Fitting a minibinder to a Hymenobacter DUF3828 protein

The surface this binder covers, on a DUF3828 domain-containing protein from Hymenobacter, is a stretch of helices and neighboring loops. Leucines, alanines and aromatic rings offer nonpolar contact, while arginines and a lysine supply positive charge.

Target sequence: MNADIRWIIFCLGWVLLPCYGSGQARSTPADRAAGAMLKAFYTAYITVGAQAPTRANLAQALALQKEYCTASLFRKIQAQYASRHLETDPFLYAQDVDIAWVNTLSVQKDAKVLNGYRVSYGSAPTEKTTIHVTVLQQGKAVKIASIK

Starting binder, 65 residues: MLSKFLEFYAQAYYAAERSETLEDALDYFREAFPEYNDPDFDELDEENLEEFEEFIREEFEEKNA

Backbone model:
Amino acid sequence: MNADIRWIIFCLGWVLLPCYGSGQARSTPADRAAGAMLKAFYTAYITVGAQAPTRANLAQALALQKEYCTASLFRKIQAQYASRHLETDPFLYAQDVDIAWVNTLSVQKDAKVLNGYRVSYGSAPTEKTTIHVTVLQQGKAVKIASIK
Amino acid sequence: MLSKFLEFYAQAYYAAERSETLEDALDYFREAFPEYNDPDFDELDEENLEEFEEFIREEFEEKNA
């Protein structure tokens, strides 16, 4: 399939609505890039984590961690795994993963934290998990720099 | 995801990071991975061990690139 044709499809998704209001989006380009990256990471990570814990699926989860995290964060996460004291997944704050979380996944800017965002998901309104992350621009990519 | 497999990957990662030569990294990993007394040893069979050693090789080469 030719990915080159997809970029030609248009910025016209919102422009077709007379190019009038789209420029009134309140988020910055940096916030949109961070949000897209975090949604992409958590969607993929939850999806892989909801599958059987085969060697291939676990290696894919590791590859996602390495791809989306700064080297410093990735090293810190590996130290937690190597300690053998983890009780929950450090990205999800959970022991088990529910594929349904993808349907409720949301990312919001944390206005009180520089480059900070809140990633939320859950099976029910009263059982939402919120993960606080910061991001860092590294070259052309934005990566997860810290998780709280 | 909690898994002994991911814990072993983390130990392989540090074997590569801490060592000056590939041979030392492989030796460190095998010593840090107590196959004789680990009750979970059955989860690290020969095929998995080869995968961890290839991972160590890749990380060591990336460190020294």

The binder meets this surface with its opening loop and helices 1 and 4. All structures and binding changes here come from a model's predictions, not from measurements. Each trial makes replacements in the running best, initially the starting binder.

Problem: Binder E7 lies against target Y81 and forms a salt bridge, a pairing of opposite charges, with target R84. Binder E51 pairs with target R55. What does E7K/E51Q do?

Solution: Predicted binding is far weaker, and the model cannot place the binder reliably. Both replacements remove negative charge, and the new lysine may repel target R84.

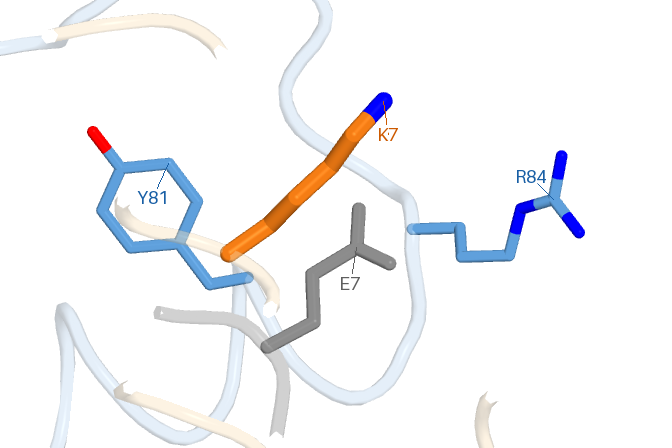
E7K beside target Y81 and R84, with the old side chain gray, the new one orange and target residues blue. Dashes in these pictures mark polar contacts in a single prediction; some don't hold up in repeat predictions, and the text doesn't count them.

Problem: Binder F5, in helix 1, rests against target R55 and L58, while binder E62, in helix 4, pairs with target K66. How does F5S/E62D fare?

Solution: It ranks far worse, with no dependable bound structure. Serine probably cannot cover the surface that the ring did, though the shorter acid may also contribute.

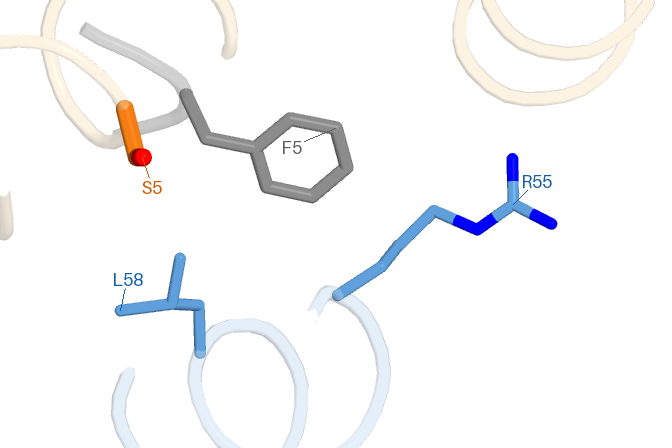
F5S overlaid on the earlier pose, near target R55 and L58.

Problem: Binder M1 nestles against target Y45, G49 and A61, and its backbone hydrogen-bonds to target Y81 and D89. What follows from M1R/E51D, which also changes the partner of target R55?

Solution: The variant is predicted to bind far more weakly, and its placement is uncertain. Arginine may be a poor match for methionine's largely nonpolar surroundings.

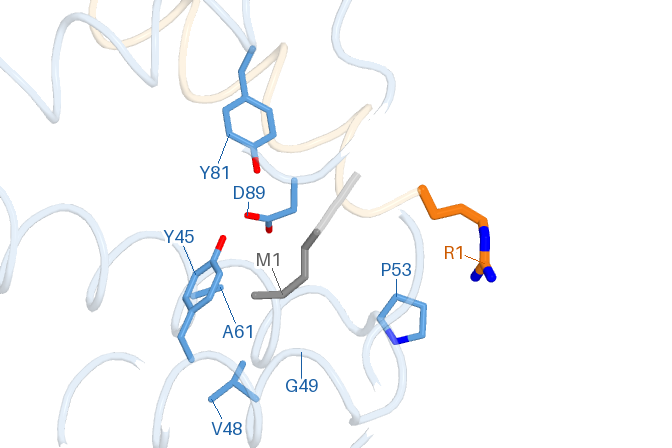
M1R overlaid on the earlier pose, near target Y45, G49 and A61.

Problem: Binder A10, in helix 1, sits against target Q78, Y81 and A82. What if it changes along with the opening methionine, in M1S/A10H?

Solution: The pair is computed to be very unfavorable, and no reliable complex emerges. Histidine may crowd the target helix, while serine offers less nonpolar surface than methionine.

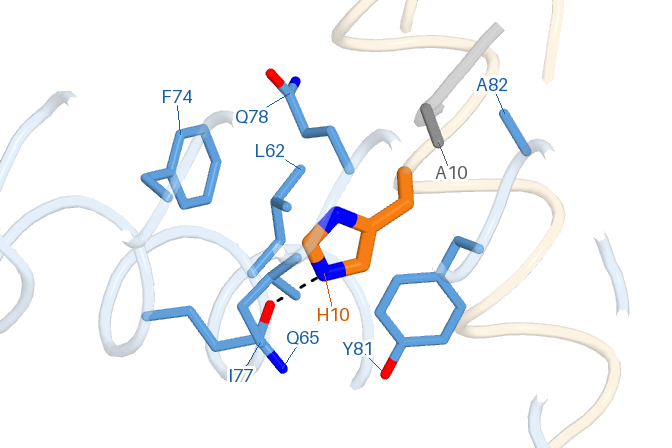
A10H beside target Q78, Y81 and A82.

Problem: F5W/E62Y changes the binder's ring beside target R55 and L58 and its acid beside target K66. Which way does the prediction move?

Solution: Predicted binding is weaker. Binder W5 keeps target L58 but loses R55, and binder Y62 makes no lasting contact. Either the reduced packing or the missing salt bridge could be responsible.

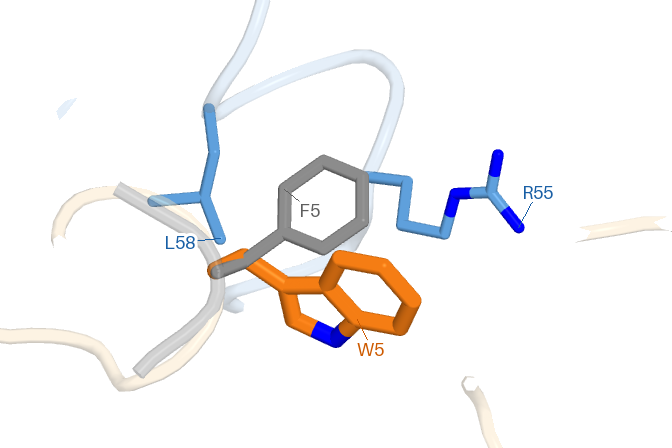
F5W beside target R55 and L58.

Problem: Binder E59, in helix 4, also pairs with target K66. How does M1L/E59V rank, replacing this acid and the methionine near target Y45?

Solution: Far worse, with no settled binding position. Valine cannot form a salt bridge, and branched leucine may not fit where flexible methionine does.

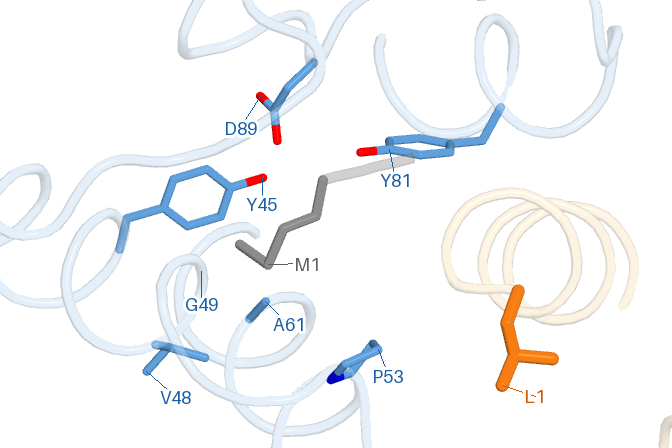
M1L overlaid on the earlier pose, near target Y45, G49 and A61.

Problem: Binder Y9 and F55 reach from helices 1 and 4 to target L62. What is the effect of Y9V/F55I?

Solution: Predicted binding is much weaker, and the arrangement is uncertain. These smaller side chains may fall short of the leucine, and branching next to the backbone tends to suit helices poorly.

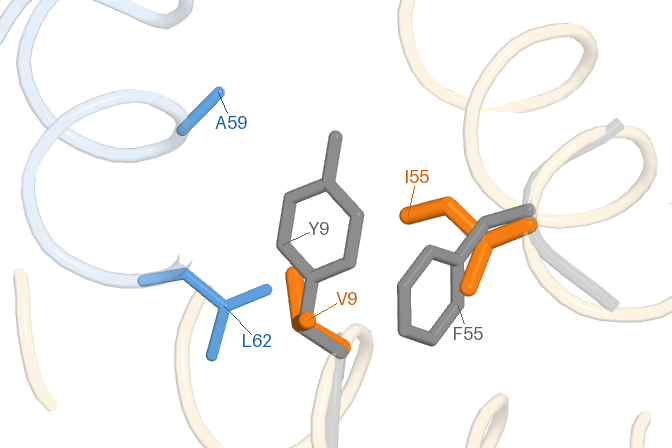
Y9V/F55I overlaid on the earlier pose, near target A59 and L62.

Problem: Along helix 1, binder E7 and E17 pair with target R84 and R75, respectively. What happens with E7F/E17K?

Solution: It ranks far worse and yields no trustworthy complex. A likely reason is that two arginines lose their partners, with one now facing a like charge.

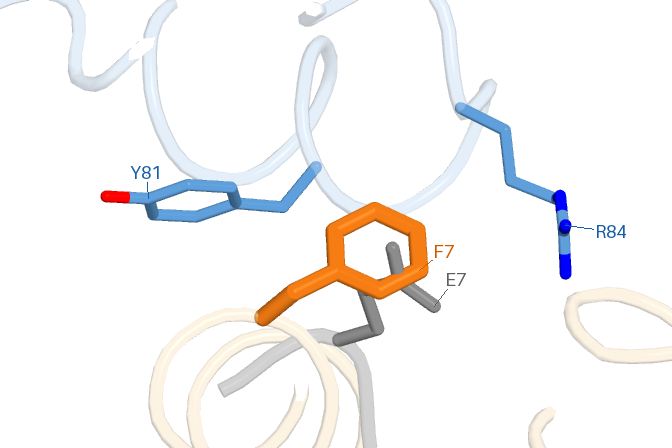
E7F beside target Y81 and R84.

Problem: Binder L2 touches target L86, E87 and T88; binder L6 touches target L58 and Y81; and binder Y13 touches target F74, R75 and Q78. With the opening methionine included, how does M1P/L2K/L6Q/Y13F fare?

Solution: The set is computed to be very unfavorable, leaving the binder's position unresolved. Proline and lysine may disturb the opening loop, but the four effects cannot be separated.

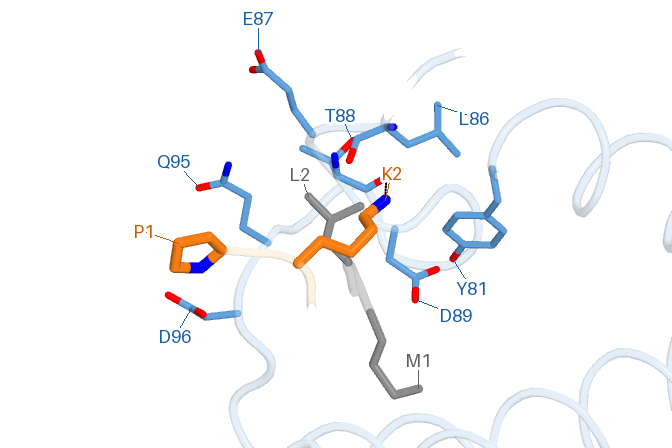
M1P/L2K beside target Y81, L86, E87 and T88.

Problem: Binder D38, in a loop, has no regular target contact, while binder E51, E59 and E62 pair with target R55 or K66. What does D38M/E51I/E59Q/E62F do?

Solution: Predicted binding is far weaker, with no clear placement. Removing four acids plausibly reduces attraction to this positive surface, and target K66 loses both partners.

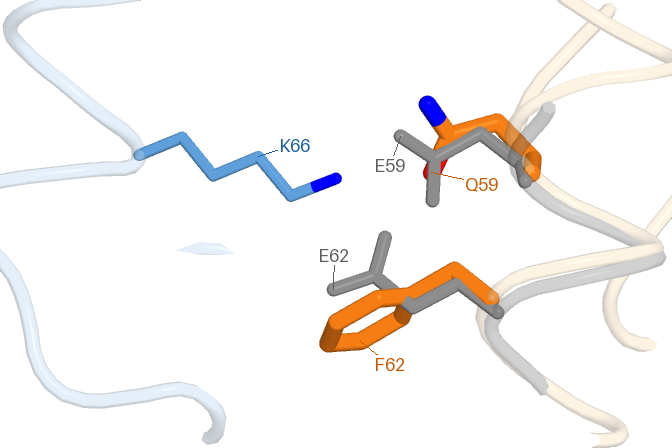
E59Q/E62F overlaid on the earlier pose, near target K66.

Problem: Binder Q11, in helix 1, touches target A82, and binder Y36, in a loop, has no lasting target contact. How does Q11V/Y36E rank?

Solution: It ranks better and becomes the running best. Binder V11 only grazes target A82, and binder E36 finds no steady partner, so their own contacts do not explain the gain. It may be indirect: binder F8 now touches target R84, and binder D40 forms a salt bridge with it.

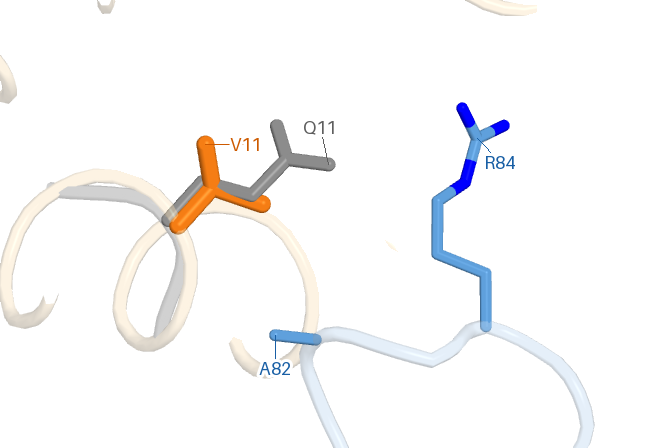
Q11V beside target A82 and R84.

Problem: With Q11V/Y36E carried forward, what comes of L6W/Y9R/Y13W/E62D? The old residues touch, in order, target L58 and Y81, L62, the patch around F74, and K66.

Solution: The variant is predicted to bind far more weakly, without a reliable structure. Two tryptophans may overcrowd helix 1's contact face, and arginine brings charge toward a target leucine.

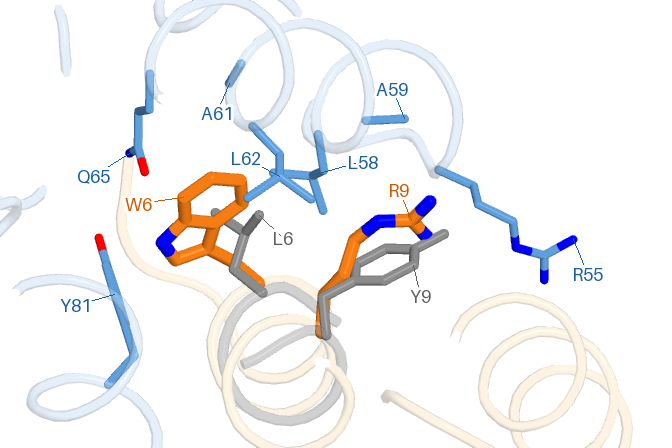
L6W/Y9R beside target L58, L62 and Y81.

Problem: Binder S3, in the opening loop, and F5 both touch target L58. What does S3T/F5Y change by adding a methyl and a hydroxyl?

Solution: Predicted binding is weaker. Binder Y5 keeps that contact, but T3 only brushes the leucine. Binder L2 gains target Y81, while binder E17 loses its salt bridge to target R75, suggesting a shift along the interface.

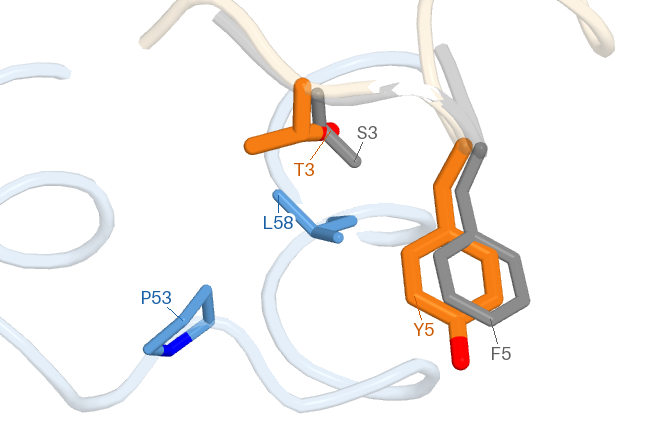
S3T/F5Y beside target P53 and L58.

Problem: Binder E7 and D40 pair with target R84, binder K4 puts a like charge near it, and binder Y13 lies against target F74, R75 and Q78. How does K4A/E7H/Y13H/D40T fare?

Solution: It ranks far worse, and the model finds no convincing fit. Any relief from removing the lysine is probably outweighed by losing two acids, shrinking the ring, or both.

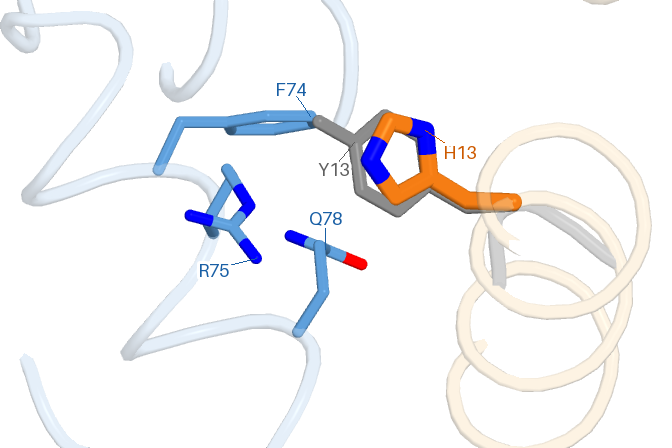
Y13H overlaid on the earlier pose, near target F74, R75 and Q78.

Problem: Binder Y14 touches target Q78 and A79 and hydrogen-bonds to the backbone of target R75. What about L2Y/A10M/Y14R/E51Y, which also changes residues facing target T88, Y81 and R55?

Solution: The combination is computed to be very unfavorable, and its placement is doubtful. Methionine, like histidine earlier, may be too large at binder position 10, and the new arginine may repel target R75.

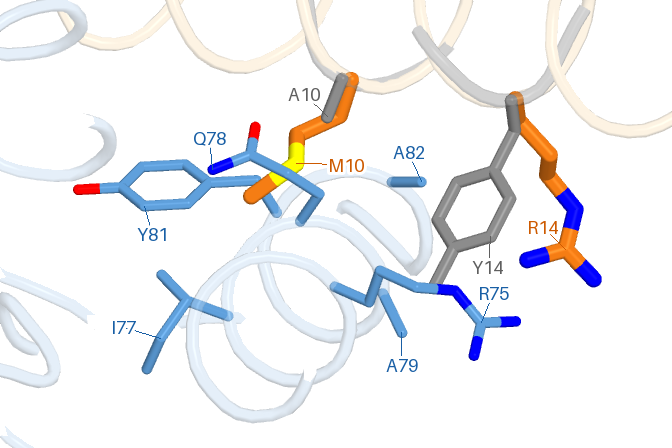
A10M/Y14R overlaid on the earlier pose, near target R75, Q78 and Y81.

Problem: Binder L2 now touches target E87 and T88, and binder A10 still meets target Q78, Y81 and A82. What does L2I/A10G do?

Solution: The variant is predicted to bind more tightly, and both replacements join the running best. Binder I2 adds target L86 to its contacts. Binder G10 only skims alanine's former partners, and Y14 loses its target contacts. A better fit at the loop may outweigh these losses, or glycine may ease crowding.

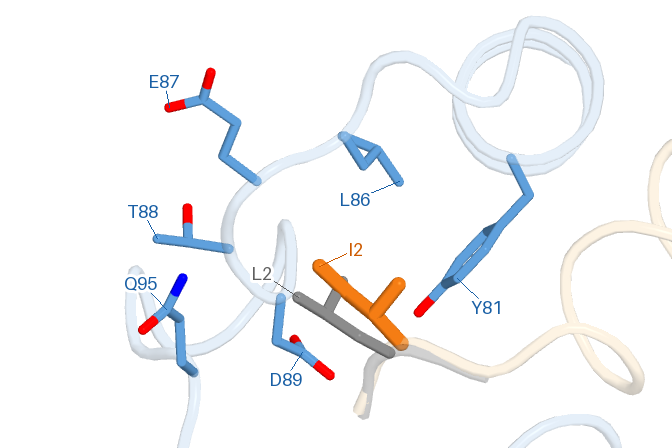
L2I beside target L86, E87 and T88.

Problem: Binder L6 touches target L58 and Y81, binder Y9 touches target L62, binder Y14 has no steady partner, and binder E51 pairs with target R55. How does L6Q/Y9F/Y14M/E51A fare?

Solution: Predicted binding is stronger, and all four enter the running best. Binder Q6 keeps both contacts and adds a hydrogen bond to target Y81. Binder F9 spreads across target R55, L58, A59 and L62, and binder M14 reaches target Q78 and A79. Binder A51 still touches target R55, without the salt bridge.

The opening loop also rearranges. Binder M1 leaves target Y45, G49 and A61 for a backbone-to-backbone hydrogen bond with target Q95, and binder I2 gains target Y81 and D89. Broader packing and new hydrogen bonds probably repay the lost contacts. L6Q also appeared in a set that ranked far worse, a reminder that a group's outcome is no verdict on each member.

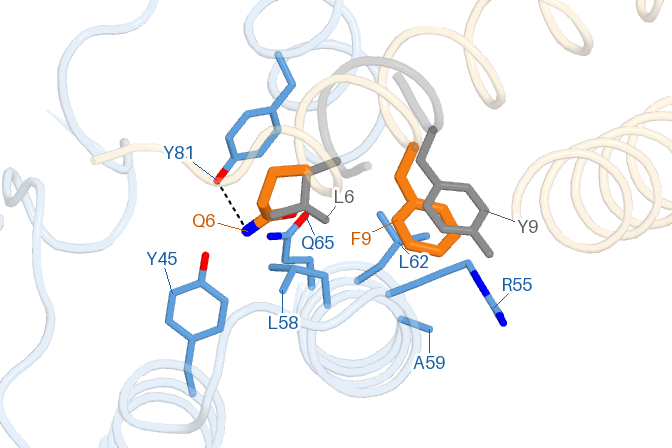
L6Q/Y9F beside target R55, L58, L62 and Y81.

Problem: Binder S3 touches target L58, and binder Y13 touches target F74, R75 and Q78. What follows from S3N/Y13F?

Solution: It ranks about the same, so the running best stays. Both new residues keep the old contacts, suggesting that tyrosine's hydroxyl matters little here. Binder M1 loses its hydrogen bond to target Q95, but binder R18 no longer sits near the like charge of target R75, and these effects may cancel.

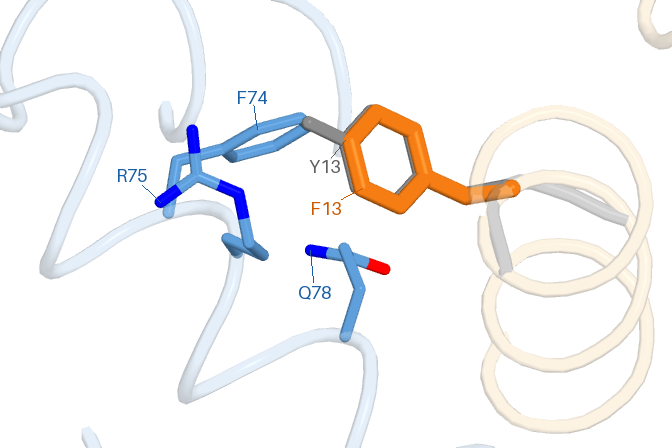
Y13F beside target F74, R75 and Q78.

The overall best carries L2I/L6Q/Y9F/A10G/Q11V/Y14M/Y36E/E51A and is predicted to bind far more tightly than the start.

Final sequence: MISKFQEFFGVAYMAAERSETLEDALDYFREAFPEENDPDFDELDEENLEAFEEFIREEFEEKNA

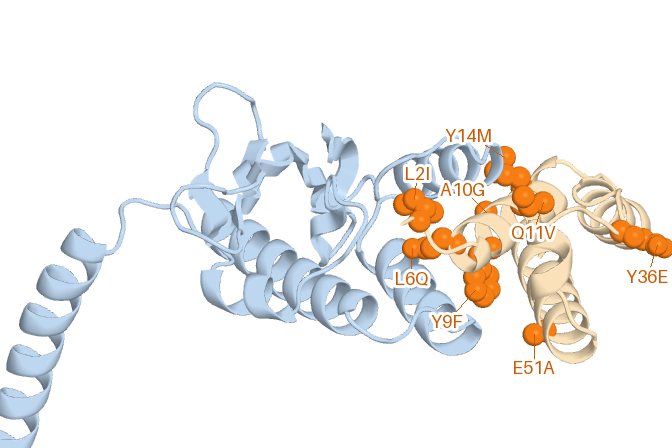
The final complex, with the target pale blue, the binder pale orange and side chains that differ from the start as orange spheres.

The predictions favor a binder with a largely nonpolar face bordered by acids, though every trial combines replacements, so each preference is an inference. Phenylalanines at binder positions 5, 9 and 55 cover the target helix around L58 and L62. Tyrosine or phenylalanine at 13 meets target F74, isoleucine at 2 fits the loop around target L86, glutamine at 6 hydrogen-bonds to target Y81, and methionine at 14 reaches target A79. Around them, binder E17 pairs with target R75, binder E59 and E62 pair with target K66, and binder E7, D38 and D40 gather at target R84. The acid at binder position 51 can give way to alanine, at least alongside the other replacements.

The predictions also favor keeping binder M1 and a very small residue at position 10. They disfavor shrinking or enlarging binder F5, removing the rings at 9 and 55, and stripping away the acids that face target K66, R75 and R84 or turning them positive.